Researcher: The target is UPF0215 protein BRC28_02280, from unclassified Candidatus Nanohaloarchaea.

Target sequence: MKEGLRFLGIDDGPREAEKLIGVSYRGTEFMEQAGIIDQKPDTGDATEDIIELYHMFEQDIAAVFLDGISFNGFNIADIEKISEELNKPVIAVTSNQPDKDAVRKGLESADLDPSIVSELPDTHSFGDVFIQFAGCSKEKAKRFTEKATLQGNIPETVRAADLIGNAFRKKD

Starting minibinder: RKLSLKVLKFIAYLFEKAFDEDPDAKVLITISRDGDYEDDEDSIVYIVNDEENDEELVLVVKKIKR

This is the structural model for those sequences.
Amino acid sequence: MKEGLRFLGIDDGPREAEKLIGVSYRGTEFMEQAGIIDQKPDTGDATEDIIELYHMFEQDIAAVFLDGISFNGFNIADIEKISEELNKPVIAVTSNQPDKDAVRKGLESADLDPSIVSELPDTHSFGDVFIQFAGCSKEKAKRFTEKATLQGNIPETVRAADLIGNAFRKKD
Amino acid sequence: RKLSLKVLKFIAYLFEKAFDEDPDAKVLITISRDGDYEDDEDSIVYIVNDEENDEELVLVVKKIKR
Repeated sequence: MKEGLRFLGIDDGPREAEKLIGVSYRGTEFMEQAGIIDQKPDTGDATEDIIELYHMFEQDIAAVFLDGISFNGFNIADIEKISEELNKPVIAVTSNQPDKDAVRKGLESADLDPSIVSELPDTHSFGDVFIQFAGCSKEKAKRFTEKATLQGNIPETVRAADLIGNAFRKKD
Repeated sequence: RKLSLKVLKFIAYLFEKAFDEDPDAKVLITISRDGDYEDDEDSIVYIVNDEENDEELVLVVKKIKR
């Protein structure tokens, strides 16, 4: 494998921390950067925060992986808009089949506009995970997901962001 | 090759320290494994041994302002 491709993975931390975490990898071998910004919970929109976090990374990112489409509660990622703004593939990966009705109900319960739910891309099965993507073909999304995944079916960047988020806790 | 849990916890500690000093900061940490890193006057550099992977890492912590 030529390890030149860089991937960015994005996850949220514990809700009380109100953080959005990004991690970049070269393939699956080298974590190169980690970045963190604030994200207020339950605003309805994660799109601009994800774009802001991406721009902190000083590397040429081949694809952006998201841990699902909801961040810090019901901040929803408009992955088509993110892909258009960055001119990069964006791939949301989850281990559970996404439930658009649950997302819609969650937004409504929080007095947030649920209209984004109808704009979310179709979900595709890929091994033991589900992906939604924009800015590339299905075949390319699957190939990038494979290249970014070391163990299991979750991209290494996303797994590392999750681990950092869990370790980023207030001591008590 | 994965970073050890100990190194990941240290990275999280560095983020917490940066946010304790400036809660509104945007923080970027760059990790180097081969000694090839860049820093500037506003960066803080840490040299860390990852004993589980038998390697030395350089962590460059940078706060980003608008």

Modeller: Every structure and binding outcome here is computed rather than measured.

Researcher: Tell me whether A12M with K26I leaves binding better or worse than in the starting design.

Modeller: Neither; predicted binding is about equal, so the start remains the incumbent. In the binder's helix, Met12 adds target Asn166 to the existing Ala167 contact. Binder loop residue Ile26 keeps target Ile37 and Met56 but forfeits lysine's salt bridge to Glu52. Gain and loss may cancel.

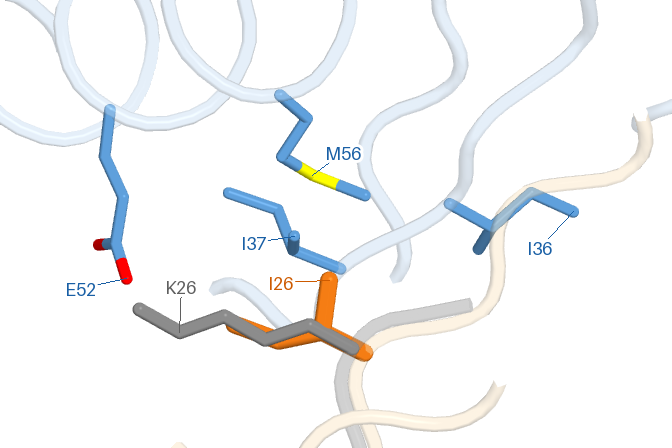
K26I beside target Ile37, Glu52 and Met56, with the old side chain gray, the new orange and target residues blue. Throughout, dashed lines are the polar contacts of just the one model drawn; the text goes by what most predictions agree on, which may be fewer bonds.

Researcher: If the binder carried L8K and F15Y, would binding get stronger?

Modeller: No, it is predicted to weaken greatly, with no reliable bound arrangement. In the incumbent's helix, Leu8 grazes a hydrophobic target patch, while Phe15 rests against target Ala34, Gly35, Ile36 and Phe168. A charge or hydroxyl may be costly to bury there.

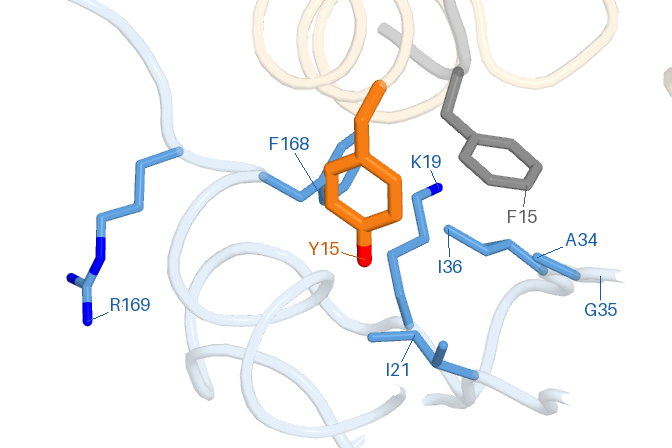
F15Y overlaid on the earlier pose, near target Ile36 and Phe168.

Researcher: How would you characterise the impact of R1P and R33Y on the bound state?

Modeller: It is predicted to be stabilised, and this variant becomes the incumbent. Both mutations lie in binder loops. Pro1 settles against target Phe30, which arginine only brushes. Tyr33 retains the Phe30 contact and a hydrogen bond to target Met31's backbone, adding packing against target Lys2 and Met31. Rings plausibly suit this largely nonpolar patch.

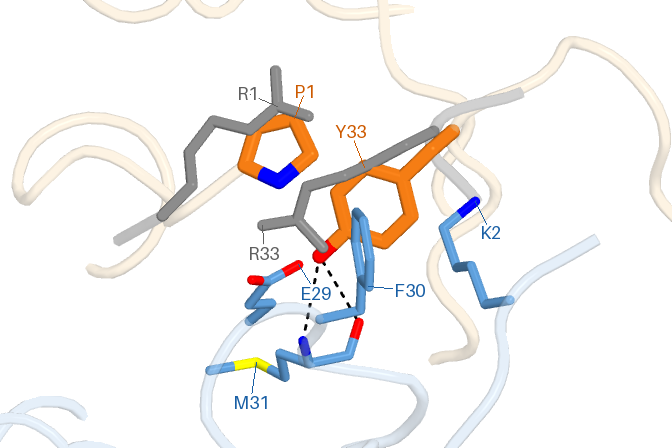
R1P and R33Y beside target Lys2, Phe30 and Met31.

Researcher: Summarise the binding consequence of K2P with K9F.

Modeller: Unaltered predicted binding, so neither is kept. Binder loop residue Pro2 still meets target Leu150, shedding both a salt bridge to Glu156 and a possible repulsion from Arg159. At binder helix position 9, neither lysine nor phenylalanine holds a lasting contact.

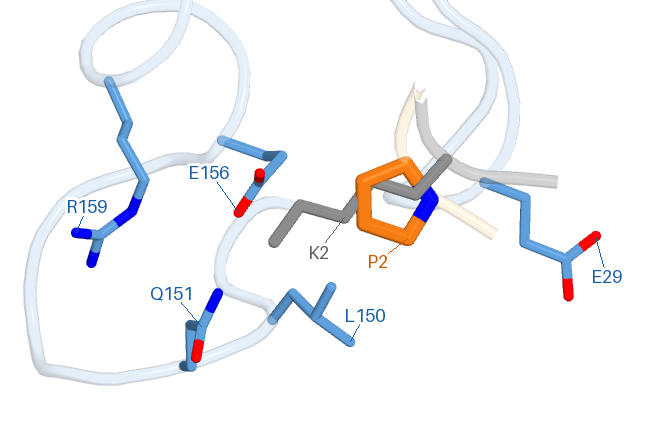
K2P near target Leu150, Glu156 and Arg159.

Researcher: Are F15W and L28Y tolerated without loss of affinity?

Modeller: No, much predicted affinity is lost. Binder Trp15 keeps phenylalanine's partners, but Tyr28, on the binder's first strand, loses leucine's fit against target Gln33 and Phe57. The larger rings may fit poorly, though this step cannot apportion blame.

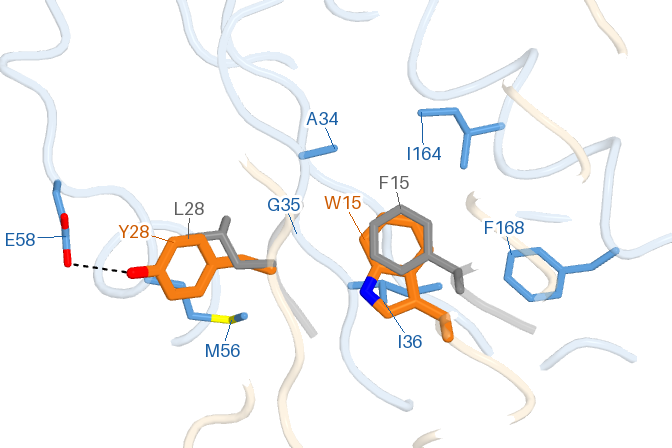
F15W and L28Y amid target Ala34, Ile36, Met56 and Phe168.

Researcher: Does I29F with R66E weaken binding?

Modeller: Yes, sharply, in the prediction. Binder strand position 29 keeps its backbone hydrogen bond to target Ala34, and the binder's terminal residue 66 has no persistent contact either way. The contacts do not explain the drop.

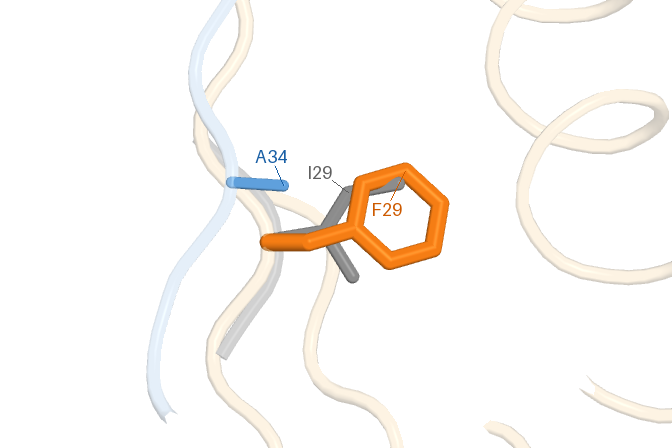
I29F beside target Ala34.

Researcher: Tell me whether V27G with I64L binds better or worse than the incumbent.

Modeller: Far worse, as modelled, with no dependable placement. The incumbent's Val27 pairs backbone to backbone with target Ile36, and its loop residue Ile64 touches target Met56. Flexible glycine may loosen the pairing strand, although its effect is not isolated.

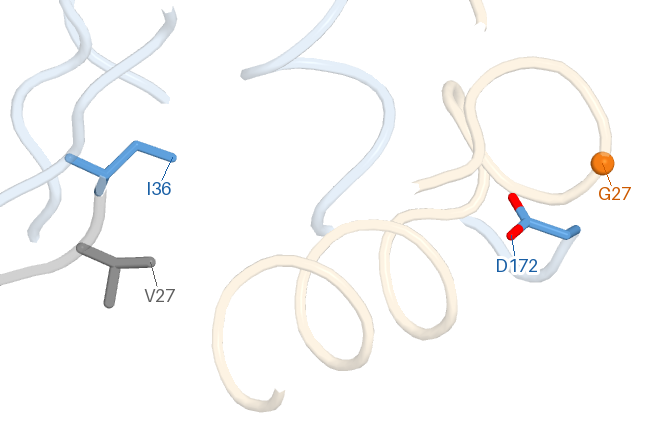
V27G overlaid on the earlier pose, beside target Ile36.

Researcher: If the binder carried I11N and I29L, would binding get stronger?

Modeller: No, it is expected to weaken instead. Binder Leu29 preserves the backbone bond to target Ala34. Binder helix residue Ile11 skims target Met31 and Ile164, whereas Asn11 skims only Met31, and binder Phe15 loses target Gly35. A polar amide may suit this greasy face poorly.

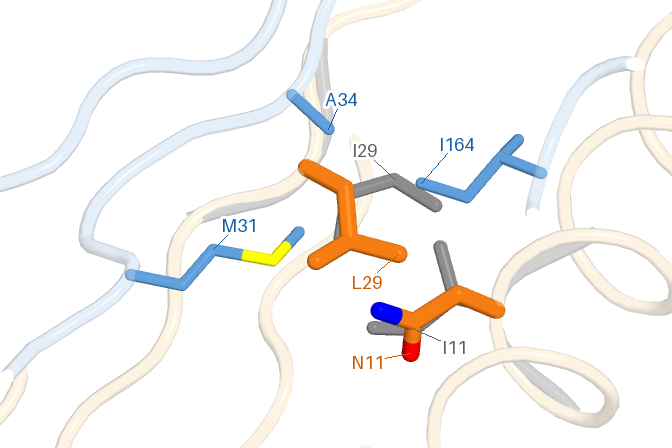
I11N and I29L near target Met31, Ala34 and Ile164.

Researcher: How do K2T and F19W affect the bound state?

Modeller: Its predicted stability is unaltered, and the incumbent stays. Binder Thr2 trades target Leu150 and Glu156 for Tyr25. In the binder's helix, Trp19 touches target Lys19, Ile36 and Phe168 just as phenylalanine does, so the extra bulk finds no new partner.

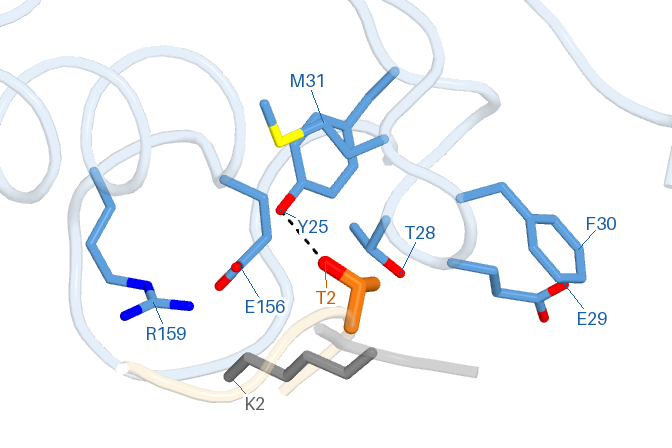
K2T near target Tyr25, Glu156 and Arg159.

Researcher: Summarise the binding consequence of L8A with Y33R.

Modeller: Essentially unaltered binding is predicted; neither is adopted. Binder position 8 shifts from target Met31 to Leu163 and Ile164. Binder Arg33 loses tyrosine's packing with target Lys2 and Met31 but keeps Phe30 and the hydrogen bond, suggesting tyrosine is dispensable here.

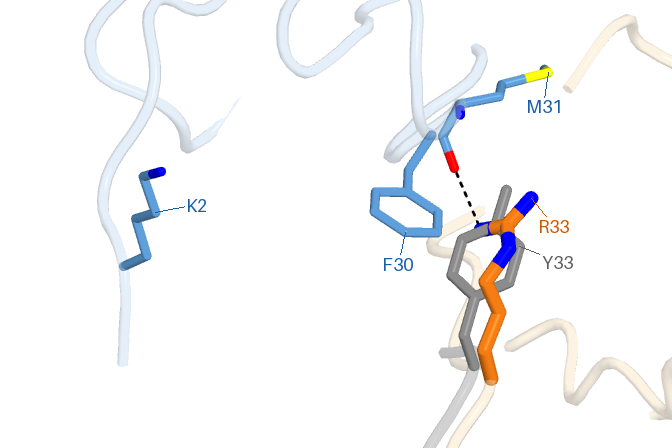
Y33R beside target Lys2, Phe30 and Met31.

Researcher: Are K9E and F19L tolerated without loss of affinity?

Modeller: Yes, and predicted affinity even improves, so both join the incumbent. Binder Glu9 reaches target Ala167, where lysine has no steady partner. Binder Leu19 releases target Lys19 but holds Ile36 and Phe168. Binder Ile11 and Ala12 gain target Ile164 and Phe168 respectively, and binder Glu16 bonds to target Arg169's backbone. Together, the mutations may seat the helix more snugly.

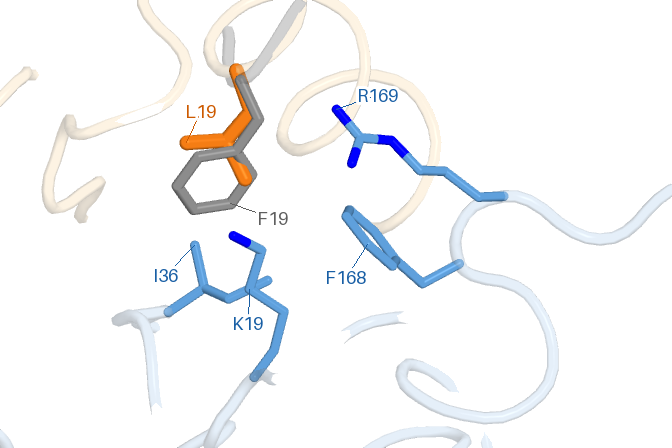
F19L beside target Lys19, Ile36 and Phe168.

Researcher: Does K2P with D42N weaken binding?

Modeller: No, predicted binding looks unaffected, and the incumbent stands. Binder Lys2 now only grazes target Glu29 and Glu156, so proline probably sacrifices little in moving to Leu150. Binder loop position 42 stays unengaged.

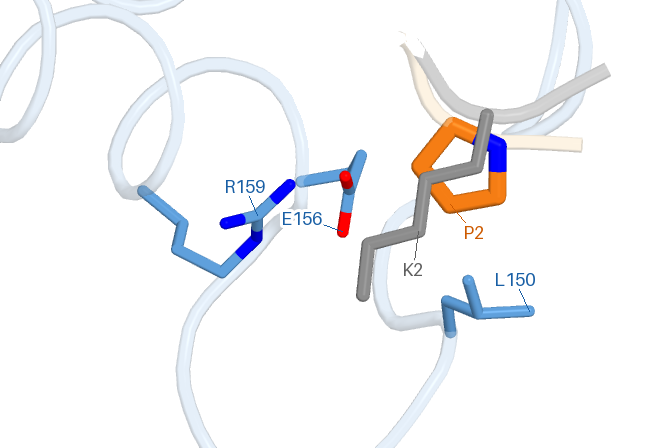
K2P beside target Leu150, Glu156 and Arg159.

Researcher: Tell me whether K2P with D40G binds better or worse than the incumbent.

Modeller: Neither; computed binding is about equal, and nothing carries forward. Binder Pro2 again meets target Leu150, while binder loop position 40 has no lasting target contact before or after.

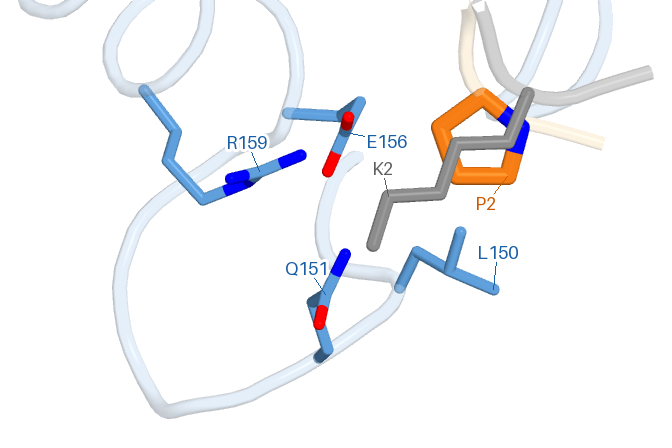
K2P near target Leu150, Gln151 and Glu156.

Researcher: If the binder carried F15L and E16D, would binding get stronger?

Modeller: No, it is predicted to weaken. Binder Leu15 keeps only target Ile36, losing Ala34, Gly35, Ile164 and Phe168. Binder Asp16 retains target Phe168 but lets go of Arg169, and neighbouring helix contacts lapse. Leucine may be too small to span the target's strand and helix.

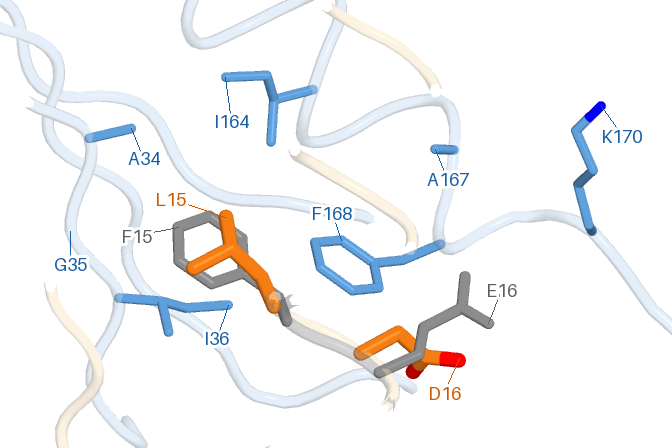
F15L and E16D near target Ile36, Ile164 and Phe168.

Researcher: How would you characterise the bound state with K2R and D24E?

Modeller: About as stable, by prediction, so the incumbent remains. Binder Arg2 forms a salt bridge with target Glu156 but approaches the like-charged Arg159. Binder loop residue Glu24 escapes aspartate's proximity to target Asp38. These charge changes bring no evident net benefit.

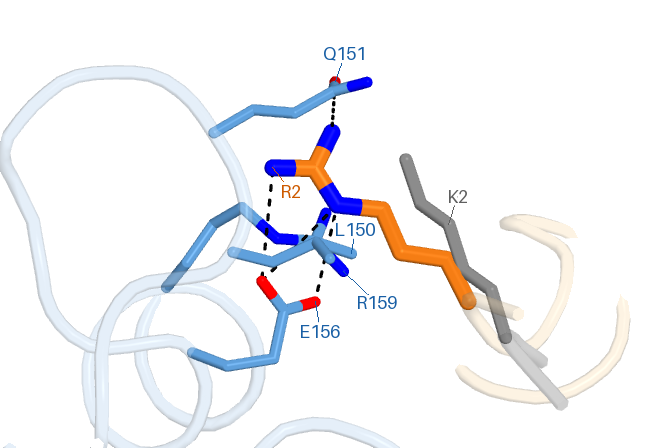
K2R beside target Leu150, Glu156 and Arg159.

Researcher: Summarise the binding consequence of D24E with V27K.

Modeller: Greatly reduced predicted binding, with no trustworthy complex. The incumbent's Val27 both hydrogen-bonds to and leans against target Ile36. Since D24E, near target Asp38, is tolerated in the previous step, a charge at this hydrophobic strand contact is the likelier cause.

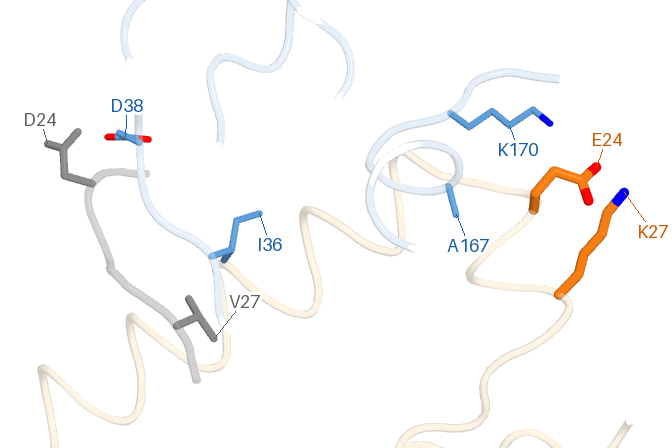
V27K and D24E overlaid on the earlier pose, near target Ile36 and Asp38.

Researcher: Are K2Q and E16D tolerated without loss of affinity?

Modeller: Yes, with predicted affinity unchanged; neither is kept. Binder Gln2 bonds to target Thr28's backbone and touches Leu150 and Glu156. Binder Asp16 swaps the hydrogen bond to target Arg169's backbone for a salt bridge with that residue. This tolerance points towards F15L in the earlier loss.

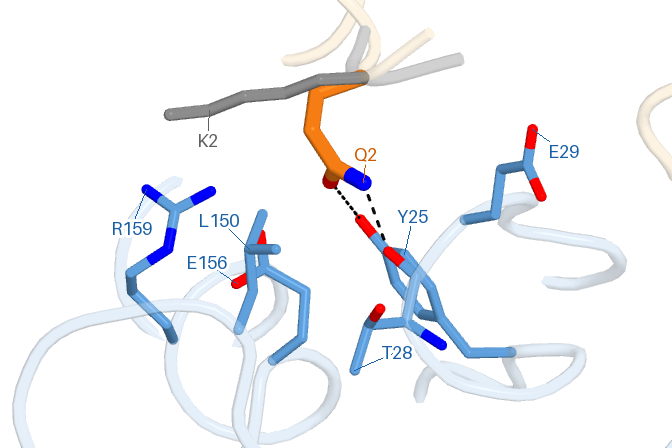
K2Q near target Thr28, Leu150 and Glu156.

Researcher: Does L28M with I29L weaken binding?

Modeller: No, modelled binding looks unaffected, and the incumbent holds. Flexible binder Met28 keeps target Gln33 and Phe57 and adds Ala34 and Met56, while binder Leu29 maintains the backbone pairing. That makes I11N the more probable cause of the earlier loss alongside I29L.

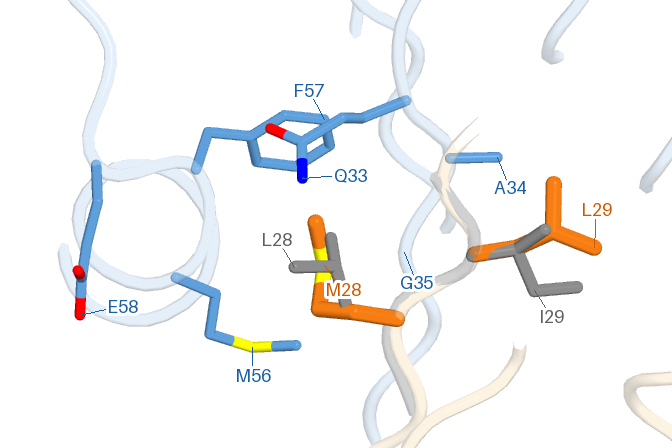
L28M and I29L beside target Gln33, Ala34, Met56 and Phe57.

Researcher: Which design comes out best overall?

Modeller: The one carrying R1P, K9E, F19L and R33Y, which has a confidently modelled interface and better predicted binding than the start.

Final sequence: PKLSLKVLEFIAYLFEKALDEDPDAKVLITISYDGDYEDDEDSIVYIVNDEENDEELVLVVKKIKR

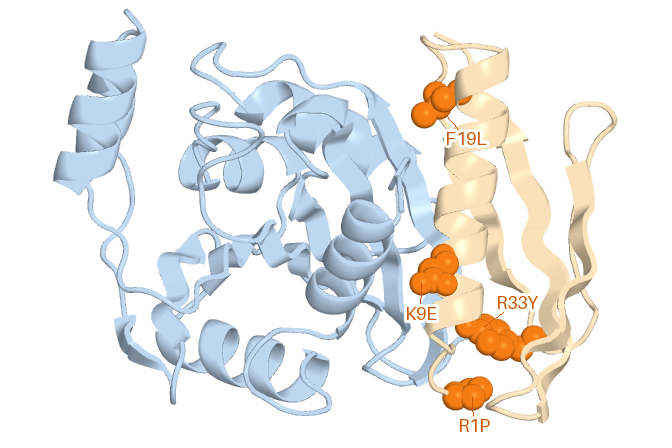
The final complex, with the target pale blue, the binder pale orange and the side chains changed from the start as orange spheres.

Researcher: What does this target want from a binder?

Modeller: The predictions favour a strand whose Val27, Ile29 and Ile31 pair with the backbones of target Ile36, Ala34 and Glu32, with leucine or methionine at binder position 28 facing target Phe57. They also favour a helix that lays Phe15 across target Ile36, Ile164 and Phe168, supported by binder Ile11, the Glu9 and Leu19 combination, and an acidic residue 16 near target Arg169. Binder Pro1 and Tyr33 together suit the patch around target Phe30, while binder position 2 accepts varied side chains without gain.

The binder changes to avoid are glycine or lysine at 27, replacements for Phe15, lysine at 8, asparagine at 11, and aromatic rings at 28 or 29. Each comes paired with another mutation, so these individual cautions remain inferences.